The target is a thioesterase from Paracoccaceae.

Target sequence: MKTLDKDEIAALGIEGGWVLGLEDFVRYGDLDSNNHVNNKVYHAWFENIRVLYLQGLGVGLVLDGKAAIKPVVRSAYMEFNAQMMIGEDYVSLCHVSKLGRSSYQMDFAVWCAGTFRATGHVTMVMVNATATKSCPIPDDMREIFVTRDGAKTR

Starting minibinder sequence: MKVTVYLSPTNYFEIDLTPFEFLLQIYKNGELVKELLYNLQGVEDDEKEELLKEFLREAAPIIIEFIKEN

Here is the predicted structure of the unmutated complex.
């Protein structure tokens, strides 16, 4: 697997505000009985790139359960636009597109052979260590979302 | 609770509301094309009603668009 930055994504001709990409290929274990990628596999691909995105920020993540705040997934939306087959090379993509006081939306896509095969987003909520209260997005994290990712404030 | 609404034998949507998740799935030509999921794990009972309202608010335009396409 190879990560791509914003400039490398643009160099591939992939349109959008994407800031992190992950190159991989379809494996036999990804297929359903119809020899197409199982829809649940897209969930795993989006989770993988989301984890990499968040690790790259280094903010608010639980390292040993003692972090003061952490992001949690509240909801997920997905569209399955076209089938994918064994051996196809693809790029998973993400960026943060919207944010509020304590929540932000991360958008995802899978690019393969010149088209988006799946798209989606998750809503993340910053919560305290016990996940009992929402917390504001840290200022440095908010700055990255707005300036690098182009996220729109609500 | 699970509700399935058919526009035709192969074009339909399902809503599944359980204590641990709210799920909308849209099927076109027998294939899953859209999915909305709310995760309720760790959510207090007094917060679940508000999350249901949010889920329905987000789900409604997805369902309306699907109905208009047919």
């Amino acid at each position: 697997m190879k990560t791509l930055d914003k400039d490398e994504i643009a160099a591939l001709g992939i349109e959008g505000g994407w800031v992190l990409g992950l190159e991989d290929f379809v494996r036999y274990g990804d297929l359903d009985s119809n020899n197409h990628v199982n829809n649940k596999v897209y969930h795993a691909w989006f989770e993988n790139i989301r984890v990499l995105y968040l690790q790259g920020l280094g903010v608010g993540l639980v390292l040993d359960g003692k972090a003061a705040i952490k992001p949690v997934v509240r909801s997920a939306y997905m569209e399955f636009n076209a089938q994918m087959m064994i051996g196809e090379d693809y790029v998973s993509l993400c960026h943060v597109s919207k944010l509020g006081r304590s929540s932000y939306q991360m958008d995802f896509a899978v690019w393969c052979a010149g088209t988006f095969r799946a798209t989606g987003h998750v809503t993340m909520v910053m919560v305290n260590a016990t996940a009992t209260k929402s917390c504001p997005i840290p200022d440095d994290m908010r700055e990255i979302f707005v300036t690098r990712d182009g996220a729109k404030t609500r | 609770m699970k509700v399935t609404v058919y526009l035709s034998p192969t074009n339909y949507f399902e809503i599944d509301l359980t204590p641990f998740e709210f799920l909308l799935q849209i099927y076109k030509n027998g294939e899953l094309v859209k999915e909305l999921l709310y995760n309720l794990q760790g959510v207090e009972d007094d917060e679940k009603e508000e999350l249901l309202k949010e889920f329905l608010r987000e789900a409604a335009p997805i369902i309306i668009e699907f109905i208009k396409e047919n």

Every structure and binding outcome here comes from computation rather than experiment.

The first step makes four substitutions in the binder, L32F, L36M, Y38I and L51E, and predicted affinity goes down. In the starting design, L32 rests against target N39 and F80, L36 against Y77 and Y38 against S75, all from the binder's fourth strand, while L51 reaches R74 from the helix. The variant has no reliable modelled placement, so the loss cannot be traced to one substitution. The starting design remains the current lead.

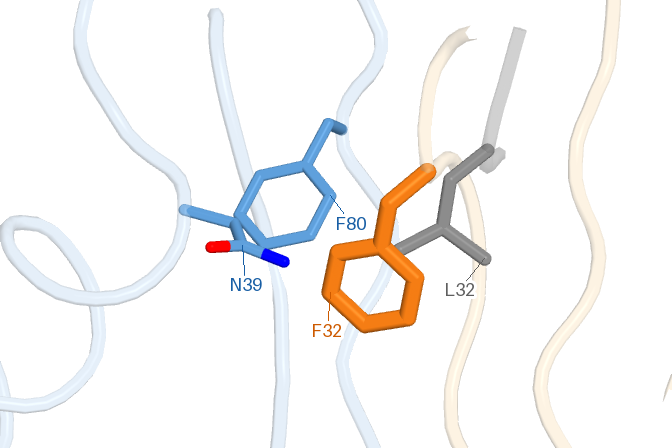
L32F beside target N39 and F80, with the old side chain in gray, the new one in orange and target residues in blue. In every panel, a dashed line is a polar contact in that particular model; only those that persist from model to model count as bonds in the text.

Swap in L36W and the binder is predicted to bind much like the current lead. Leucine touches only target Y77, whereas the broad indole also covers S75, A76 and H121, and binder Q41 gains a backbone hydrogen bond to R74. There is evidently room for a ring, but more contact need not bring a benefit. L36 stays.

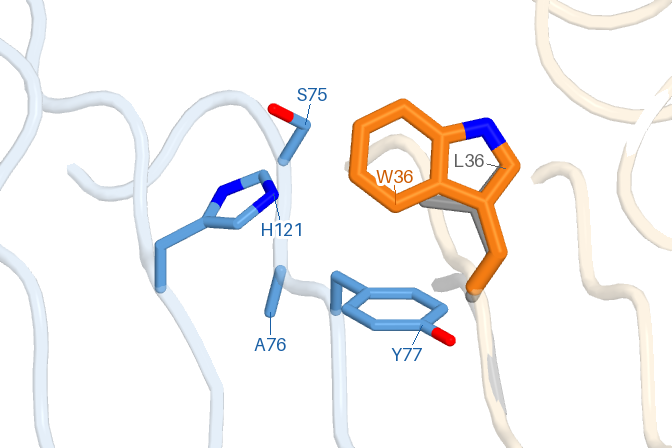
L36W with target S75, A76, Y77 and H121.

For E47D, the computed result is an improvement. This loop residue keeps its charge and loses a methylene group, and neither form makes a lasting contact with the target. The contacts do not explain the gain, though a shorter side chain might influence the loop's shape. The variant becomes the current lead.

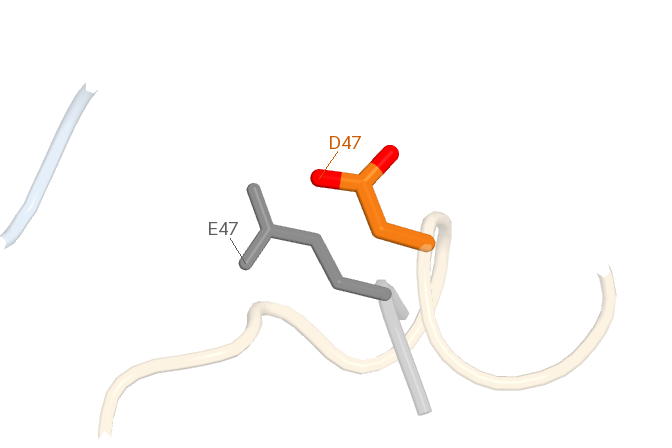
E47D, with no target residue near enough to be drawn.

Combining E31W, K34Y, E35D and L51I greatly impairs predicted binding. In the current lead, E31 hydrogen-bonds to target Q83, K34 lies against Y77 and E79, E35 bonds to H43 and the M78 backbone, and L51 meets R74. The variant cannot be placed with confidence. Changing several polar residues along one strand may disrupt its fit, but their effects are inseparable here, and none is kept.

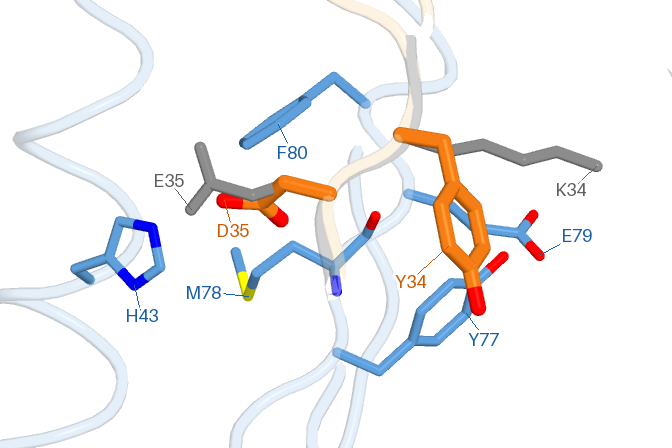
E35D and K34Y, laid onto the earlier design's pose, with target H43, Y77, M78, E79 and F80.

Against the current lead, the K34W variant loses heavily on predicted affinity. No dependable complex emerges, and this time a single substitution is responsible. Lysine can lay its flexible chain along target Y77 while carrying a positive charge near E79. A rigid, neutral indole probably suits that mixed site poorly. K34 is retained.

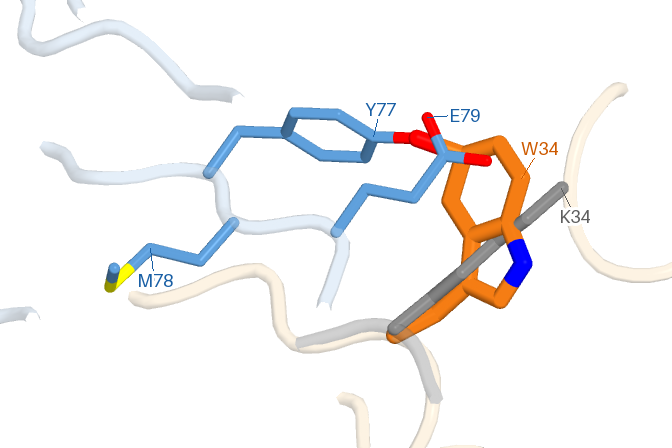
K34W with target Y77, M78 and E79.

Checked in silico, L32Q with L51I makes little difference. Glutamine lies against target F80 as leucine does, and isoleucine preserves the contact with R74, although binder E31 loses its hydrogen bond to Q83. Position 32 seems to accept a polar side chain, and the bond to Q83 may be dispensable. The current lead is unchanged.

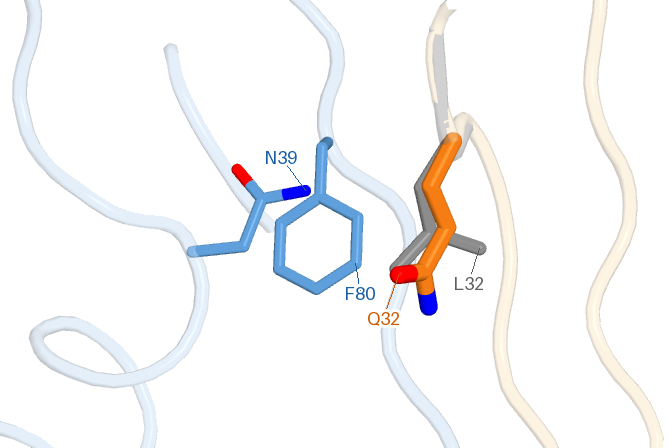
L32Q with target N39 and F80.

Predicted affinity for the variant carrying F13Y and L37E falls. Position 13, on the second strand, has no persistent target contact before or after, and position 37 keeps its backbone hydrogen bond to target A76. The contacts leave the decline unexplained. The added hydroxyl or charge might be unfavorable within the binder itself, and both are dropped.

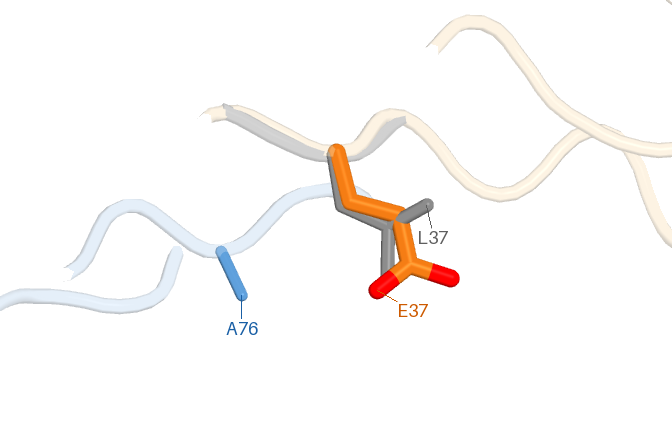
L37E with target A76.

With L37A, the binder is expected to bind about as well as the current lead. Alanine makes the same main-chain hydrogen bond to target A76 as leucine. Since removing most of the side chain costs so little, this position appears to contribute chiefly through its backbone. The current lead keeps L37.

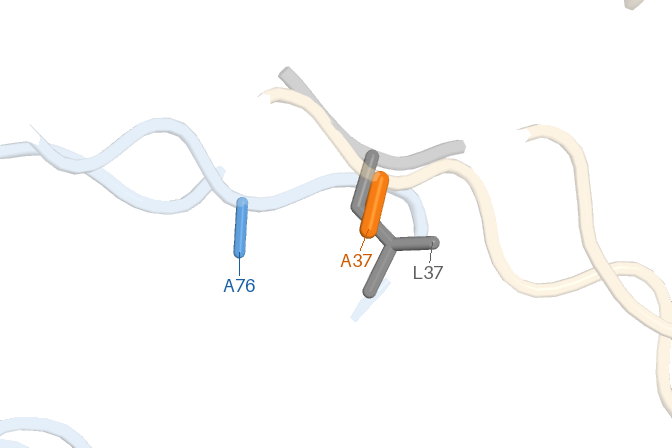
L37A with target A76.

The computed result for F22D with V33I is a large setback. F22, on the third strand, has no regular contact with the target, while V33 pairs with the backbone of target F80. The variant yields no trustworthy pose. Replacing an aromatic ring with a charge could destabilize the binder's fold, but the extra bulk of isoleucine cannot be excluded as a cause. Neither is carried forward.

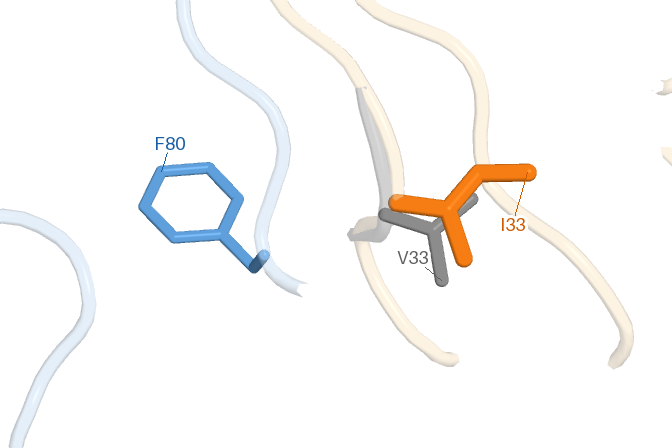
V33I with target F80.

Pairing L37Y with L51I weakens predicted binding. Tyrosine maintains the backbone bond to target A76 and adds no new contact, while I51 no longer stays against R74. Because L51I held that contact alongside L32Q, the tyrosine or this particular combination may be responsible. The pair is set aside.

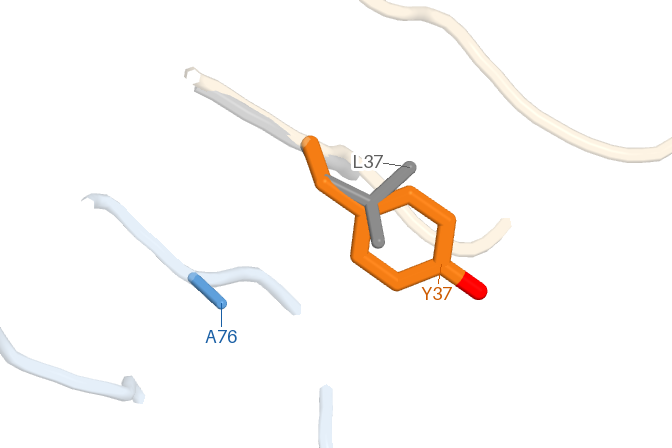
L37Y with target A76.

Against the current lead, a variant with K34Y, L37Y, N39D and E58H comes out far behind on predicted affinity. Y34 still lies on target Y77 and E79 and adds a hydrogen bond to E79. Y37 keeps its backbone pairing, D39 gains further hydrogen bonding to R74, and H58 loses the glancing contact that helix residue E58 makes with Y77 and H121.

The new bonds evidently do not compensate. Every variant so far with an aromatic residue at 34 has fared much worse, which suggests that the lysine matters, although only K34W isolates the position. All four substitutions are discarded.

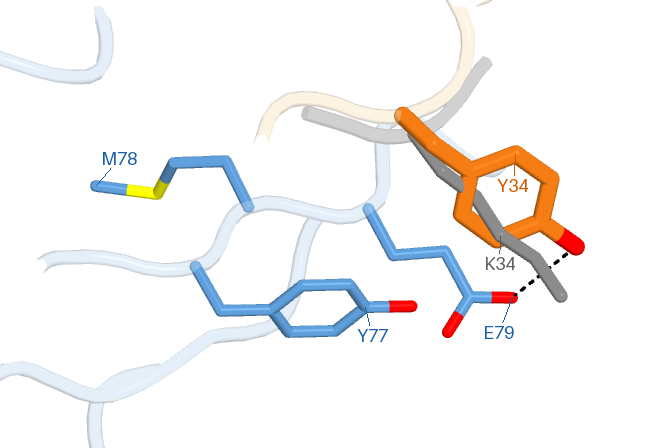
K34Y with target Y77, M78 and E79.

In silico, E31M, E35D, Y38L and I62V together amount to a downgrade. M31 trades the hydrogen bond to target Q83 for packing, while D35 preserves the bonds to H43 and M78 and also touches F80. L38 only grazes R74 and S75, and V62, on the helix, still meets Y77. Losing the tyrosine's broad contact with S75 is a plausible cause, though untested alone. The current lead stands.

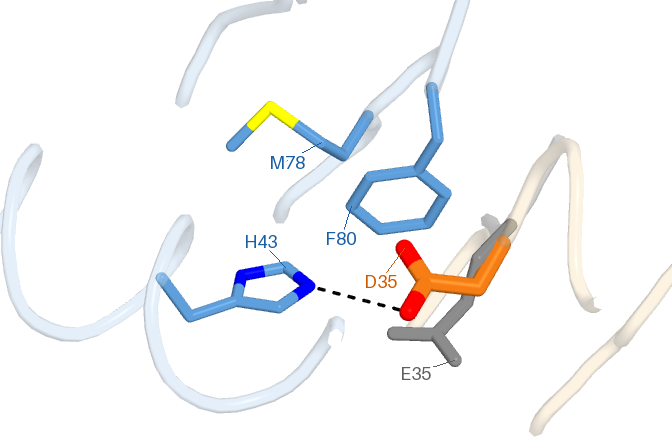
E35D with target H43, M78 and F80.

Predicted affinity for the combination of L32R, L36Y, L37S and I62F drops. R32 stays against target F80 and adds a backbone hydrogen bond to N39, Y36 extends from Y77 onto A76, S37 keeps the bond to A76, and F62 remains on Y77. Elsewhere, binder E35 touches F80 and E54 forms a salt bridge with R74, but L51 loses its contact with that arginine. Larger rings at both 36 and 62 may shift the helix, although the contacts single out no cause. Nothing is kept.

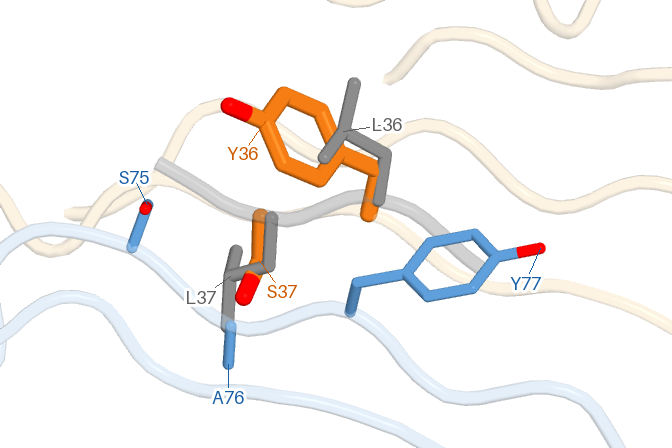
L36Y and L37S with target S75, A76 and Y77.

Put in L32T and modelled binding stays about level with the current lead. The smaller, partly polar threonine still rests on target F80. As with glutamine, that contact does not seem to require a large hydrophobic side chain. The substitution is not adopted.

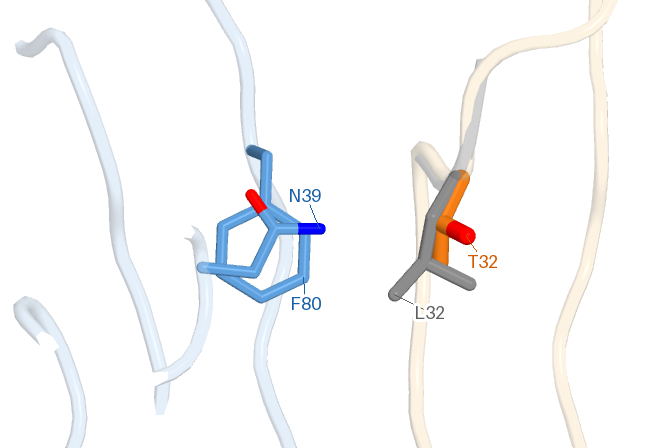
L32T with target N39 and F80.

For L32F, V33A, E58L and I62A together, the prediction is a setback. F32 touches target N39 as well as F80, A33 keeps the backbone bond to F80, and binder V43 gains a contact with R74. However, neither L58 nor A62 holds on to the target, and binder K34 also comes away from Y77. Thinner packing around that tyrosine is a reasonable explanation. The current lead is retained.

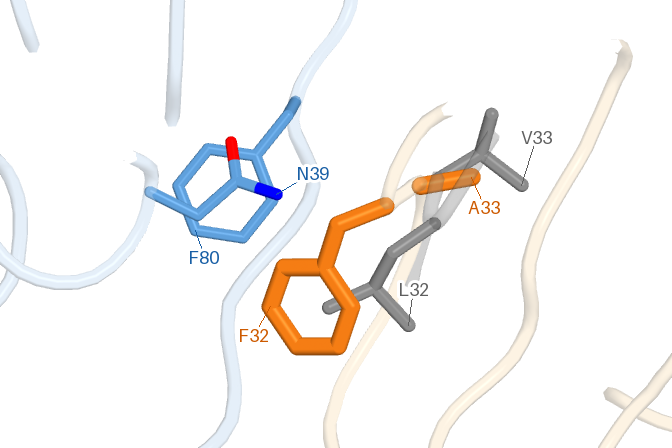
L32F and V33A with target N39 and F80.

Introducing E31N and N39L improves predicted binding. N31 merely brushes target Q83, giving up the glutamate's hydrogen bond. Binder L39 keeps the backbone bond to R74 and now packs against target V73. Matching leucine to a nonpolar valine is the likelier source of the gain, although neither substitution is tested alone. Both pass into the new current lead.

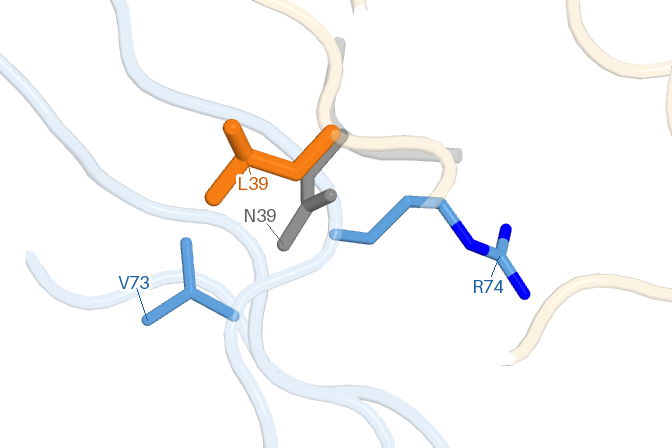
N39L with target V73 and R74.

Against this lead, the L32M variant roughly ties on predicted affinity. Methionine lies against target N39 and F80 just as leucine does, consistent with one flexible nonpolar chain standing in for another. L32 stays in the current lead.

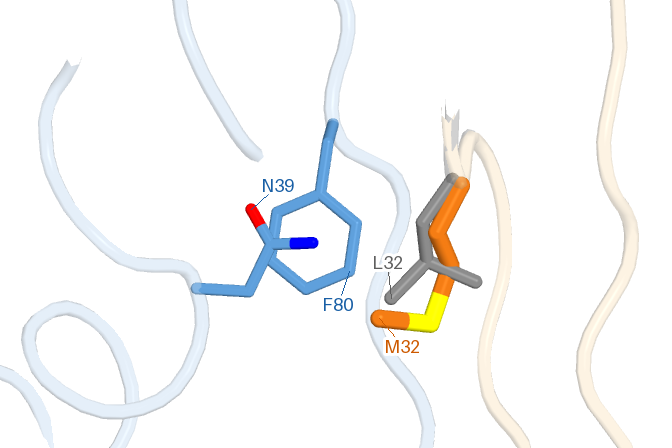
L32M with target N39 and F80.

Checked in silico, L32M with L40K, V43Y and R57K is a major upgrade. In the loop after the fourth strand, V43 has no sustained target contact, but Y43 packs against V125, V127, T132, K133 and S134. Nearby, binder Q41 now lies against V72 and V73 and hydrogen-bonds to the V73 backbone. M32 remains on F80 and gains a backbone hydrogen bond to target N39, while positions 40 and 57 stay clear of the target.

Since L32M alone is neutral, the best inference is that the tyrosine anchors the loop on a partly hydrophobic patch that valine does not cover. K40 and K57 could still help indirectly. All four substitutions are carried forward.

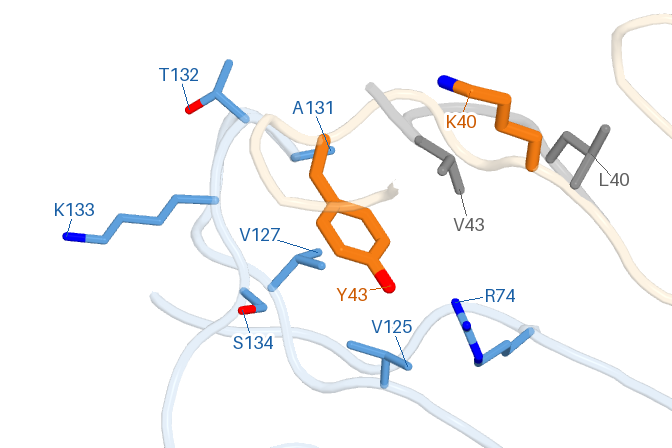
V43Y and L40K, with the old binder laid onto the new pose, beside target R74, V125, V127, A131, T132, K133 and S134.

This variant is the best design overall. It carries E31N, L32M, N39L, L40K, V43Y, E47D and R57K, has a confidently modelled interface, and is predicted to bind far better than the starting design.

Final sequence: MKVTVYLSPTNYFEIDLTPFEFLLQIYKNGNMVKELLYLKQGYEDDDKEELLKEFLKEAAPIIIEFIKEN

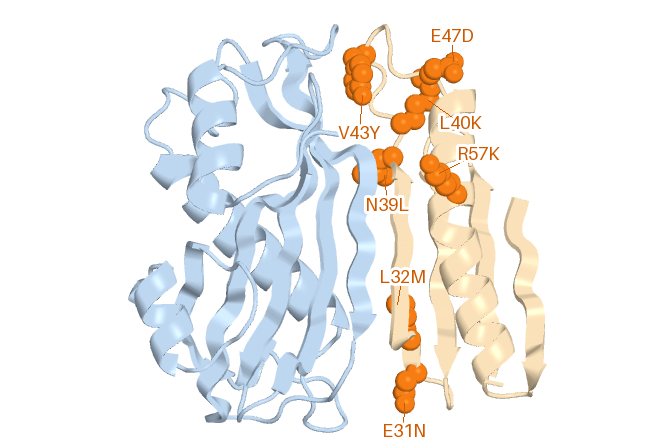
The whole final complex, with the target in pale blue, the binder in pale orange and side chains that differ from the start as orange spheres.

For this target, the predictions favor a binder that pairs a strand with the target's own, through backbone hydrogen bonds from binder positions 33, 35, 37 and 39 to F80, M78, A76 and R74. Along that strand, they favor a flexible, positive lysine at 34 beside Y77 and E79, an acidic residue at 35 for H43, tyrosine at 38 over S75, and a nonpolar side chain at 39 against V73. Position 32 tolerates varied side chains, 36 accepts leucine or tryptophan, and 37 accepts leucine or alanine.

Beyond the strand, the predictions favor an aromatic residue at binder 43 against target V125 and V127, and aspartate at 47 for reasons the contacts do not reveal. In the best model, the loop also hydrogen-bonds through Q41 to V73, E44 to T132 and D45 to S134. Binder D46 and E54 form salt bridges with R74, while the helix places L51 against R74, E58 in a hydrogen bond with H121, and I62 against Y77.

The clearest thing to avoid is an aromatic residue at 34. With less certainty, because these changes come in groups, the predictions also disfavor a charge at 22, glutamate or tyrosine at 37, loss of the ring at 38, and a smaller side chain at 62.